Biochemist: The target is a bacterial acetyltransferase of the GNAT family: MILTLPSVGSEDQIVEFYKENENFLAPWDPKKPDGFYTQEFWREKNLQAIREFENQKSLRLNIFLKSSNELIGMANFTGFERGPFQCCRLGYKLGQKFEGQGLMTEALEESIRYIFDELNFHRIEANYIPSNERSGNVLKRLGFTEHGVAENYLLIAGKWQDHVLTSKTNASWKDLN

The starting design is a 63-residue minibinder: SRAEESLKVLDELVEEVKKEYDFNPHIQVWIKSLRERIREENMSPEQVRRSLRLYLAIISLLQ

Predicted complex (target, then binder):
């Protein structure tokens, strides 16, 4: 598979991905803004993601199958913080027809290795709604530790949803100062 | 102009990675996006080098 930053040429694939998976993702996604299902919206969002990475604020990755060049999901590392925290947050999603094949685990193994080994973060936080067992199972397989439940964590589907708080730390973190 | 200088730098950098460029459609699309950004954001040659270097490092390490 191929993980890459968003680009100008991917807007149609992103819109198609979200349209095709709208009902599947709805229980887990925040409310979508006006224009979400347009090429113009995603052109601007893609440019923003590129600029954020260049400014060391986030790493947002689109995931493609090599064989078909089909967009299958996203892995987004956001909230980059340095200093004594050395932490970022992980959110990800996979299209419904690509479930049950280990694809998200494979993609996250590679991207987490990059976050730890190349960007030298100490900690990645990833939180999931308790009923989202698929997300919890992926994080468990990747070696994330569950820390408890944050009540009323995010507004999703009209409700402030509880989230299980998890994290993974980098045993090989280097103090490069 | 600064944009014209930066577009020339981009062309030189693309020539250095010509093989990868010709065989990788994701690199081609991203380079096209970068050309548009150079004009719209009036990017400097150094910003262009940094942007391309970061992108190529990602695509080479996450294959």
């Amino acid at each position: 598979m191929i993980l890459t930053l968003p680009s100008v040429g991917s807007e149609d694939q992103i819109v198609e991905f979200y349209k095709e998976n709208e009902n599947f993702l709805a229980p887990w996604d925040p409310k979508k803004p006006d224009g979400f299902y347009t090429q113009e919206f995603w052109r601007e969002k893609n440019l923003q993601a590129i600029r954020e990475f260049e400014n060391q604020k986030s790493l947002r990755l689109n995931i493609f199958l090599k064989s078909s060049n089909e967009l299958i999901g996203m892995a987004n590392f956001t909230g980059f913080e340095r200093g004594p925290f050395q932490c970022c947050r992980l959110g990800y999603k996979l299209g419904q027809k690509f479930e049950g094949q280990g694809l998200m685990t494979e993609a996250l193994e590679e991207s987490i290795r990059y976050i730890f080994d190349e960007l030298n973060f100490h900690r990645i936080e990833a939180n999931y709604i308790p009923s989202n067992e698929r997300s919890g199972n992926v994080l468990k397989r990747l070696g994330f530790t569950e820390h408890g439940v944050a009540e009323n964590y995010l507004l999703i589907a009209g409700k402030w949803q509880d989230h299980v708080l998890t994290s993974k730390t980098n045993a090989s973190w280097k103090d490069l100062n | 102009s600064r944009a014209e200088e930066s577009l020339k730098v981009l062309d030189e950098l693309v020539e250095e990675v010509k093989k990868e460029y010709d065989f990788n459609p994701h690199i081609q699309v991203w380079i096209k996006s970068l050309r548009e950004r150079i004009r719209e954001e009036n990017m400097s040659p150094e910003q262009v080098r940094r942007s391309l270097r970061l992108y190529l490092a990602i695509i080479s390490l996450l294959q």

How does it sit?

Structural biologist: Mainly through its second and third helices. Helix 2 runs past the target's Ile2, Val8 and Leu47 and forms salt bridges with its Arg43, Arg51 and Glu54. Helix 3 and the tail cover the target's Leu3, Leu5, Phe53 and Tyr114. All structures and binding effects here come from computation, not measurement.

Biochemist: Taking the best design so far as the reference each time, what does Trp30Glu do in helix 2?

Structural biologist: It ranks worse. Trp30 only grazes the target's Pro6, Ser7 and Ile50, but with glutamate the binder cannot be placed reliably. A charge may suit this largely nonpolar spot poorly.

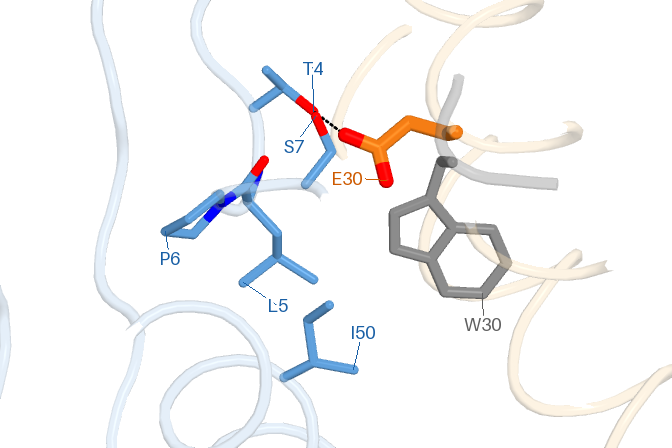
Trp30Glu near the target's Pro6, Ser7 and Ile50, with the old side chain gray, the new one orange and target residues blue. Here and below, any dashes link polar atoms that lie close in one sampled model; the text goes by what most predictions agree on, which may be fewer bonds.

Biochemist: And Val29Asn, next door?

Structural biologist: That is computed to be favorable and becomes the reference. Both side chains rest on the target's Gly9, so the contacts leave the gain unexplained.

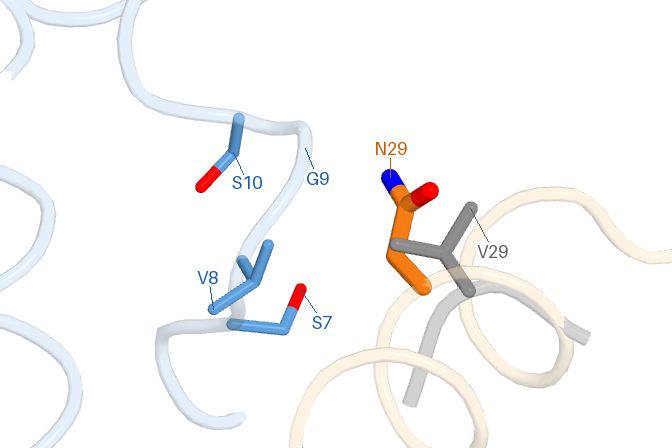
Val29Asn beside the target's Val8 and Gly9.

Biochemist: What about Gln63Glu, at the binder's end?

Structural biologist: The design ranks worse. Glutamine brushes the target's Met1 and Glu110, whereas glutamate pairs with its Lys66. An exposed salt bridge may not repay the cost of shedding water.

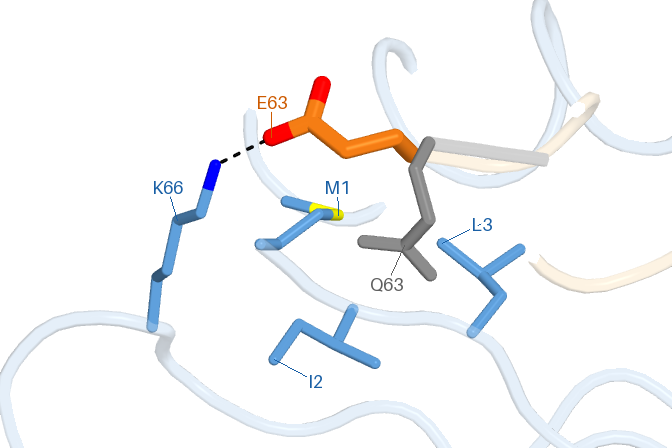
Gln63Glu with the target's Met1 and Lys66.

Biochemist: What if Glu40Arg reverses a charge on helix 2?

Structural biologist: The ranking is essentially unchanged, so Glu40 stays. The salt bridge switches from the target's Arg43 to its Glu44, plausibly an even trade, although the binder also loses contacts with the target's Leu3 and Thr4.

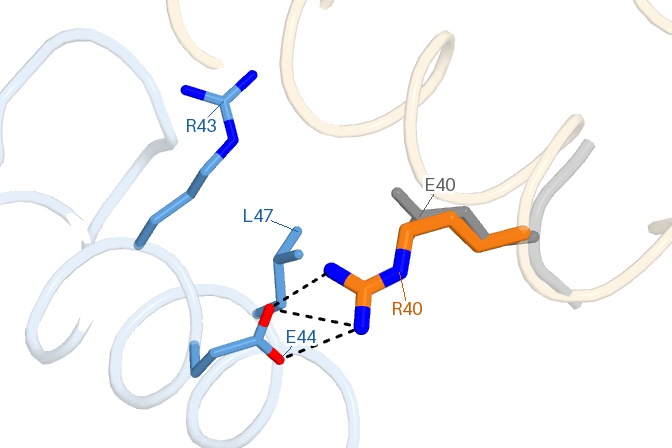
Glu40Arg with the target's Arg43 and Glu44.

Biochemist: And Glu36Phe, one turn earlier?

Structural biologist: It ranks far better and is carried forward. Glutamate touches the target's Val8 and pairs with its Arg43; phenylalanine lies against its Leu47 instead. The binder's Glu40 also loses its bridge to Arg43, so covering nonpolar surface seems worth more here than those charge pairs.

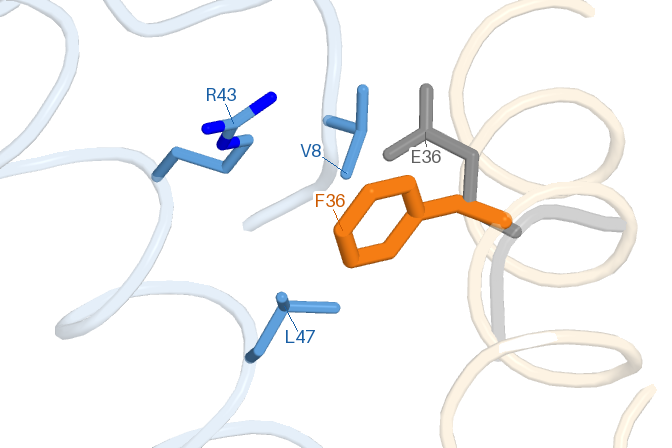
Glu36Phe among the target's Val8, Arg43 and Leu47.

Biochemist: How does Gln63Met fare in the tail?

Structural biologist: It is computed to be unfavorable. Like glutamine, methionine merely skims the target's Glu110, and the contacts offer no clear reason for the drop.

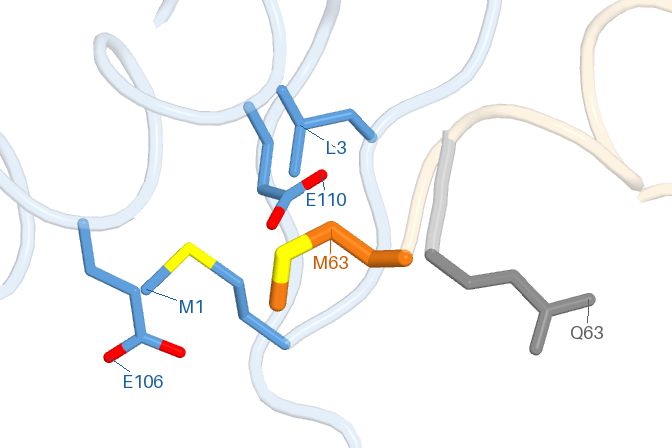
Gln63Met near the target's Glu110.

Biochemist: What about His26Ile, early in helix 2?

Structural biologist: That ranks far worse. Isoleucine still meets the target's Ile2 and Thr4, but loses histidine's contact with its Phe64 and hydrogen bond to its Asn69. The binder's Asn29 and Trp30 lose packing too, suggesting that the polar ring anchors this end of the helix.

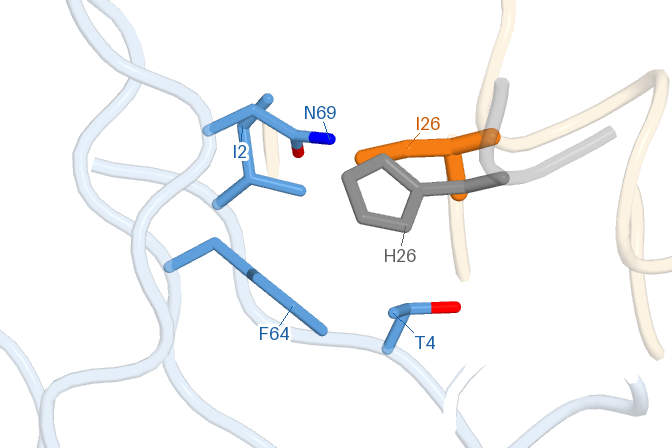
His26Ile with the target's Ile2, Thr4, Phe64 and Asn69.

Biochemist: And Leu54Pro, in helix 3?

Structural biologist: The mutation is computed to be strongly unfavorable. Both residues touch the target's Phe53, so the likely problem is the backbone: proline lacks the amide hydrogen that a helix needs.

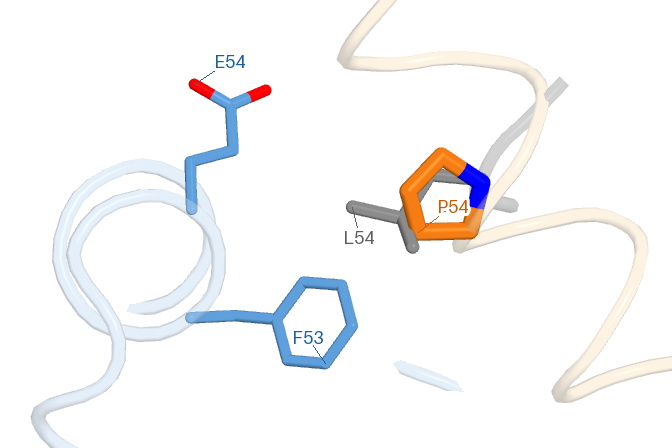
Leu54Pro beside the target's Phe53.

Biochemist: What does Ala57Arg do on that helix?

Structural biologist: It ranks better, giving a new reference. Alanine has no consistent contact, while the long, positive arginine reaches the target's Glu118. This probably adds a salt bridge without sacrificing another interaction.

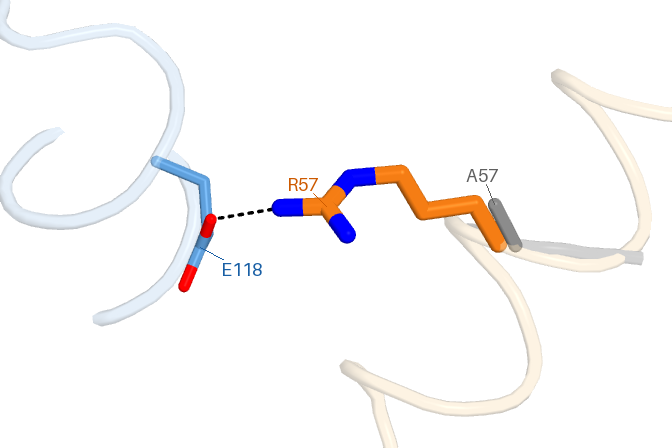
Ala57Arg with the target's Glu118.

Biochemist: And Leu62Pro, in the tail?

Structural biologist: This design ranks far worse. Leucine nestles among the target's Leu3, Leu61 and Tyr114, whereas proline scarcely reaches its Glu110. Leaving that hydrophobic patch uncovered is the likely cost.

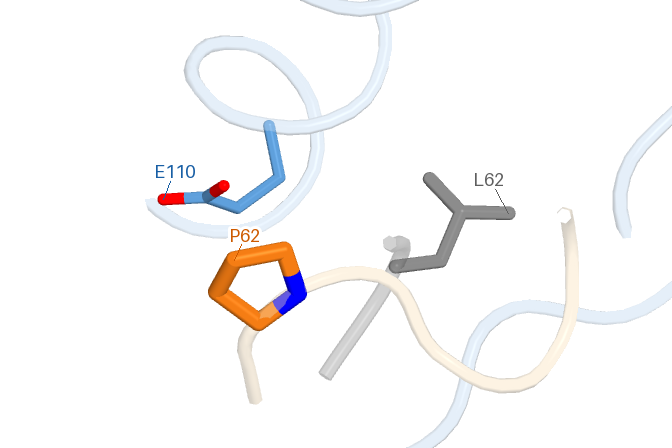
Leu62Pro near the target's Glu110, with the old binder laid onto the new pose.

Biochemist: What about Phe36Ile, Leu54Gln and Ile59Leu together?

Structural biologist: They rank about level with the reference, which stays. Residue 36 moves from the target's Leu47 to its Val8 and Arg43, residue 54 still touches its Phe53, and residue 59 remains peripheral. The binder's Leu62 gains a backbone hydrogen bond to the target's Leu3. Individual effects could be small or could cancel.

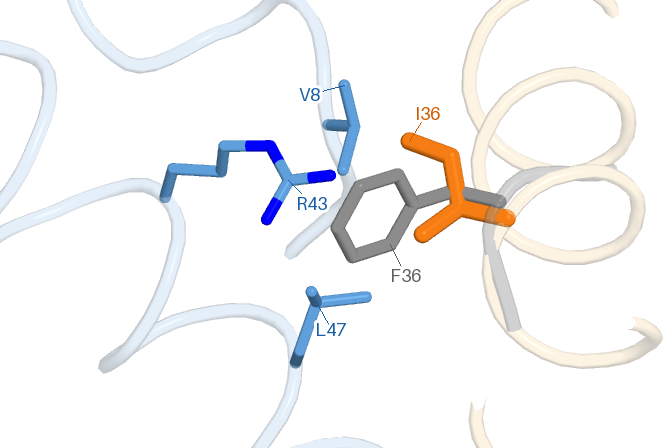
Phe36Ile among the target's Val8, Arg43 and Leu47.

Biochemist: And Lys32Glu with Glu41Gln and Ile58Val?

Structural biologist: The combination is computed to be unfavorable. Residue 32 loosens from the target's Val8, neutral Gln41 gives up the bridge to its Arg51, and the shorter Val58 misses its Leu59. The binder's Tyr55 loses its contacts as well, and no single mutation can be blamed.

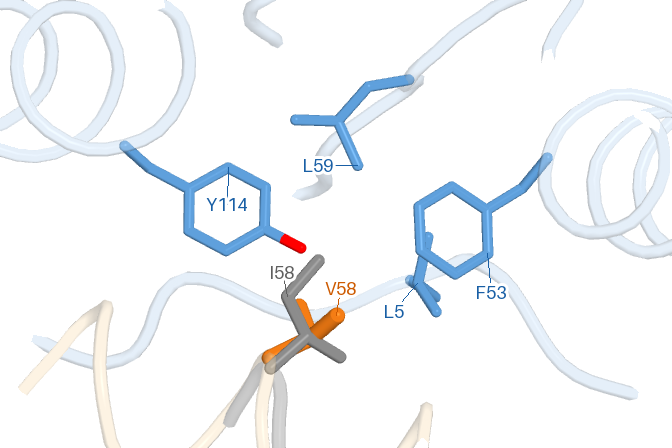
Ile58Val with the target's Phe53, Leu59 and Tyr114.

Biochemist: What does Tyr55Phe do on its own?

Structural biologist: It ranks worse. The ring stays on the target's Leu5, but the hydrogen bond to its Thr4 disappears with the hydroxyl, which suggests that this bond matters.

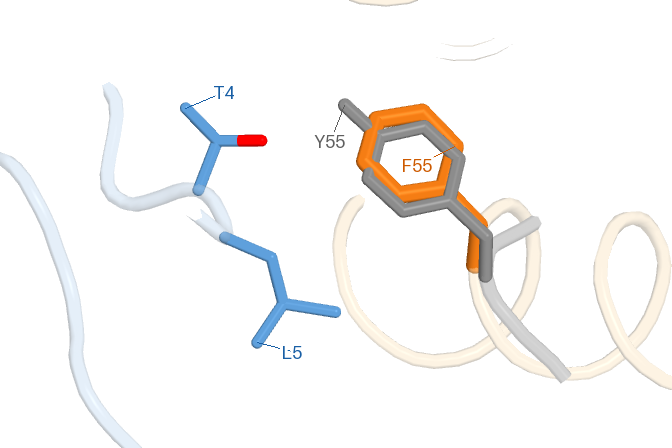
Tyr55Phe with the target's Thr4 and Leu5.

Biochemist: How about Trp30Phe with Phe36Ile and Leu54Gln?

Structural biologist: That design ranks better and becomes the reference. In the outgoing reference, Trp30 contacts the target's Leu5 and Ile50; Phe30 keeps only Ile50. Ile36 trades the target's Leu47 for its Val8 and Arg43, Gln54 stays on its Phe53, and the binder's Glu40 regains its bridge to Arg43. The earlier level result hints that Phe30 helps, but that design also carried Ile59Leu, so the credit is uncertain.

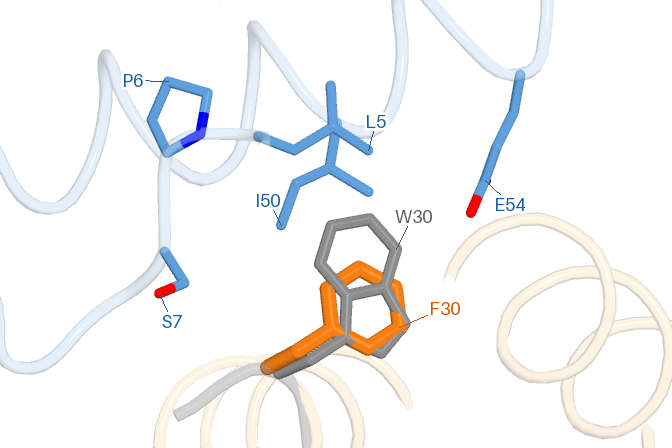
Trp30Phe near the target's Leu5 and Ile50.

Biochemist: And Phe30Trp with Ile36Leu and Ile59Lys?

Structural biologist: Together they are computed to be unfavorable. Tryptophan recovers the target's Leu5, but Leu36 loses its Arg43, and Lys59 gives up isoleucine's faint contacts. The binder's Ser33 and Tyr55 also lose packing, so the cause cannot be pinned to one mutation.

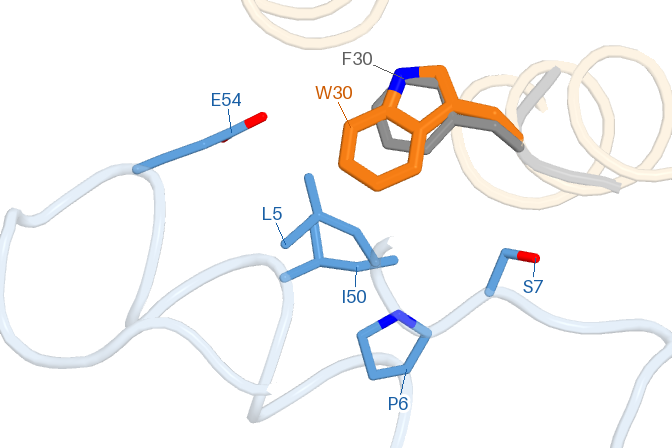
Phe30Trp near the target's Leu5 and Ile50.

Biochemist: What about Ser33Trp, Gln54Asn and Gln63Arg?

Structural biologist: They rank far worse. Trp33 touches more of the target, including Asn46, Leu47 and Ile50, but loses serine's hydrogen bond to the backbone of its Val8. Asn54 hardly reaches the target's Phe53, and Arg63 only grazes its Met1. The binder's Lys32 and Ile36 lose their packing, perhaps displaced by the bulky ring, though the three effects cannot be separated.

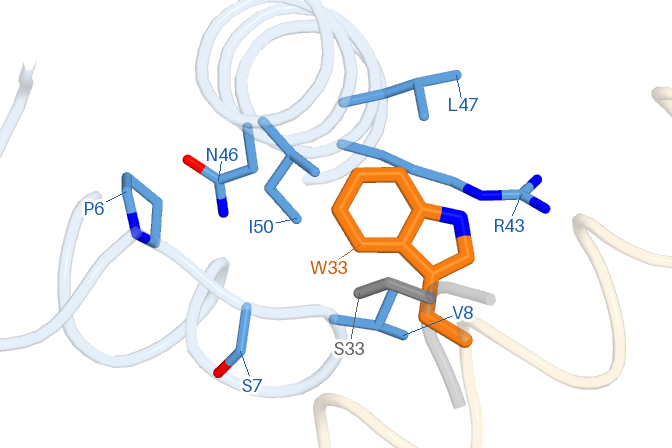
Ser33Trp among the target's Val8, Asn46, Leu47 and Ile50.

Biochemist: Which design is best overall?

Structural biologist: The one carrying Val29Asn, Trp30Phe, Glu36Ile, Leu54Gln and Ala57Arg. It ranks far better than the start, with a confidently predicted interface: SRAEESLKVLDELVEEVKKEYDFNPHIQNFIKSLRIRIREENMSPEQVRRSLRQYLRIISLLQ

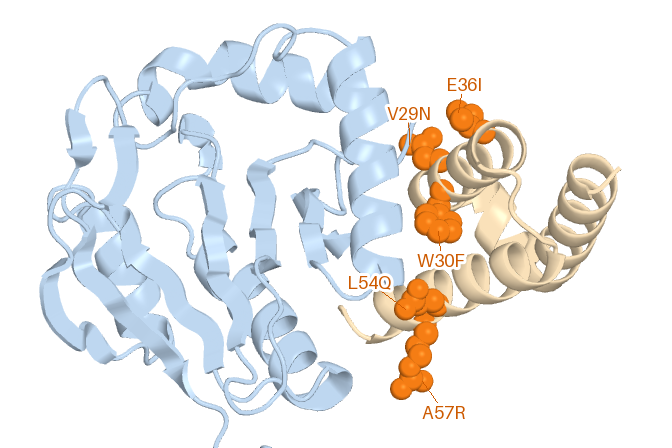
The final complex, with the target pale blue, the binder pale orange and side chains that differ from the start as orange spheres.

Biochemist: So what does this target want from a binder?

Structural biologist: On helix 2, the predictions favor His26 bonded to the target's Asn69, Asn29 over its Gly9, an aromatic residue at 30 against its Ile50, and a hydrophobic residue at 36. The best design also keeps the small Ser33 by the target's Val8 and the acidic Glu41 by its Arg51, while position 40 accepts either charge.

Further along, they favor Tyr55 with its hydroxyl on the target's Thr4, Arg57 opposite its Glu118, and Leu62 in the patch around its Leu3 and Tyr114, which the binder's Ile58 adjoins. They disfavor proline at 54 or 62, glutamate at 30 or 36, replacing Gln63 with glutamate or methionine and, less certainly, bulk at 33.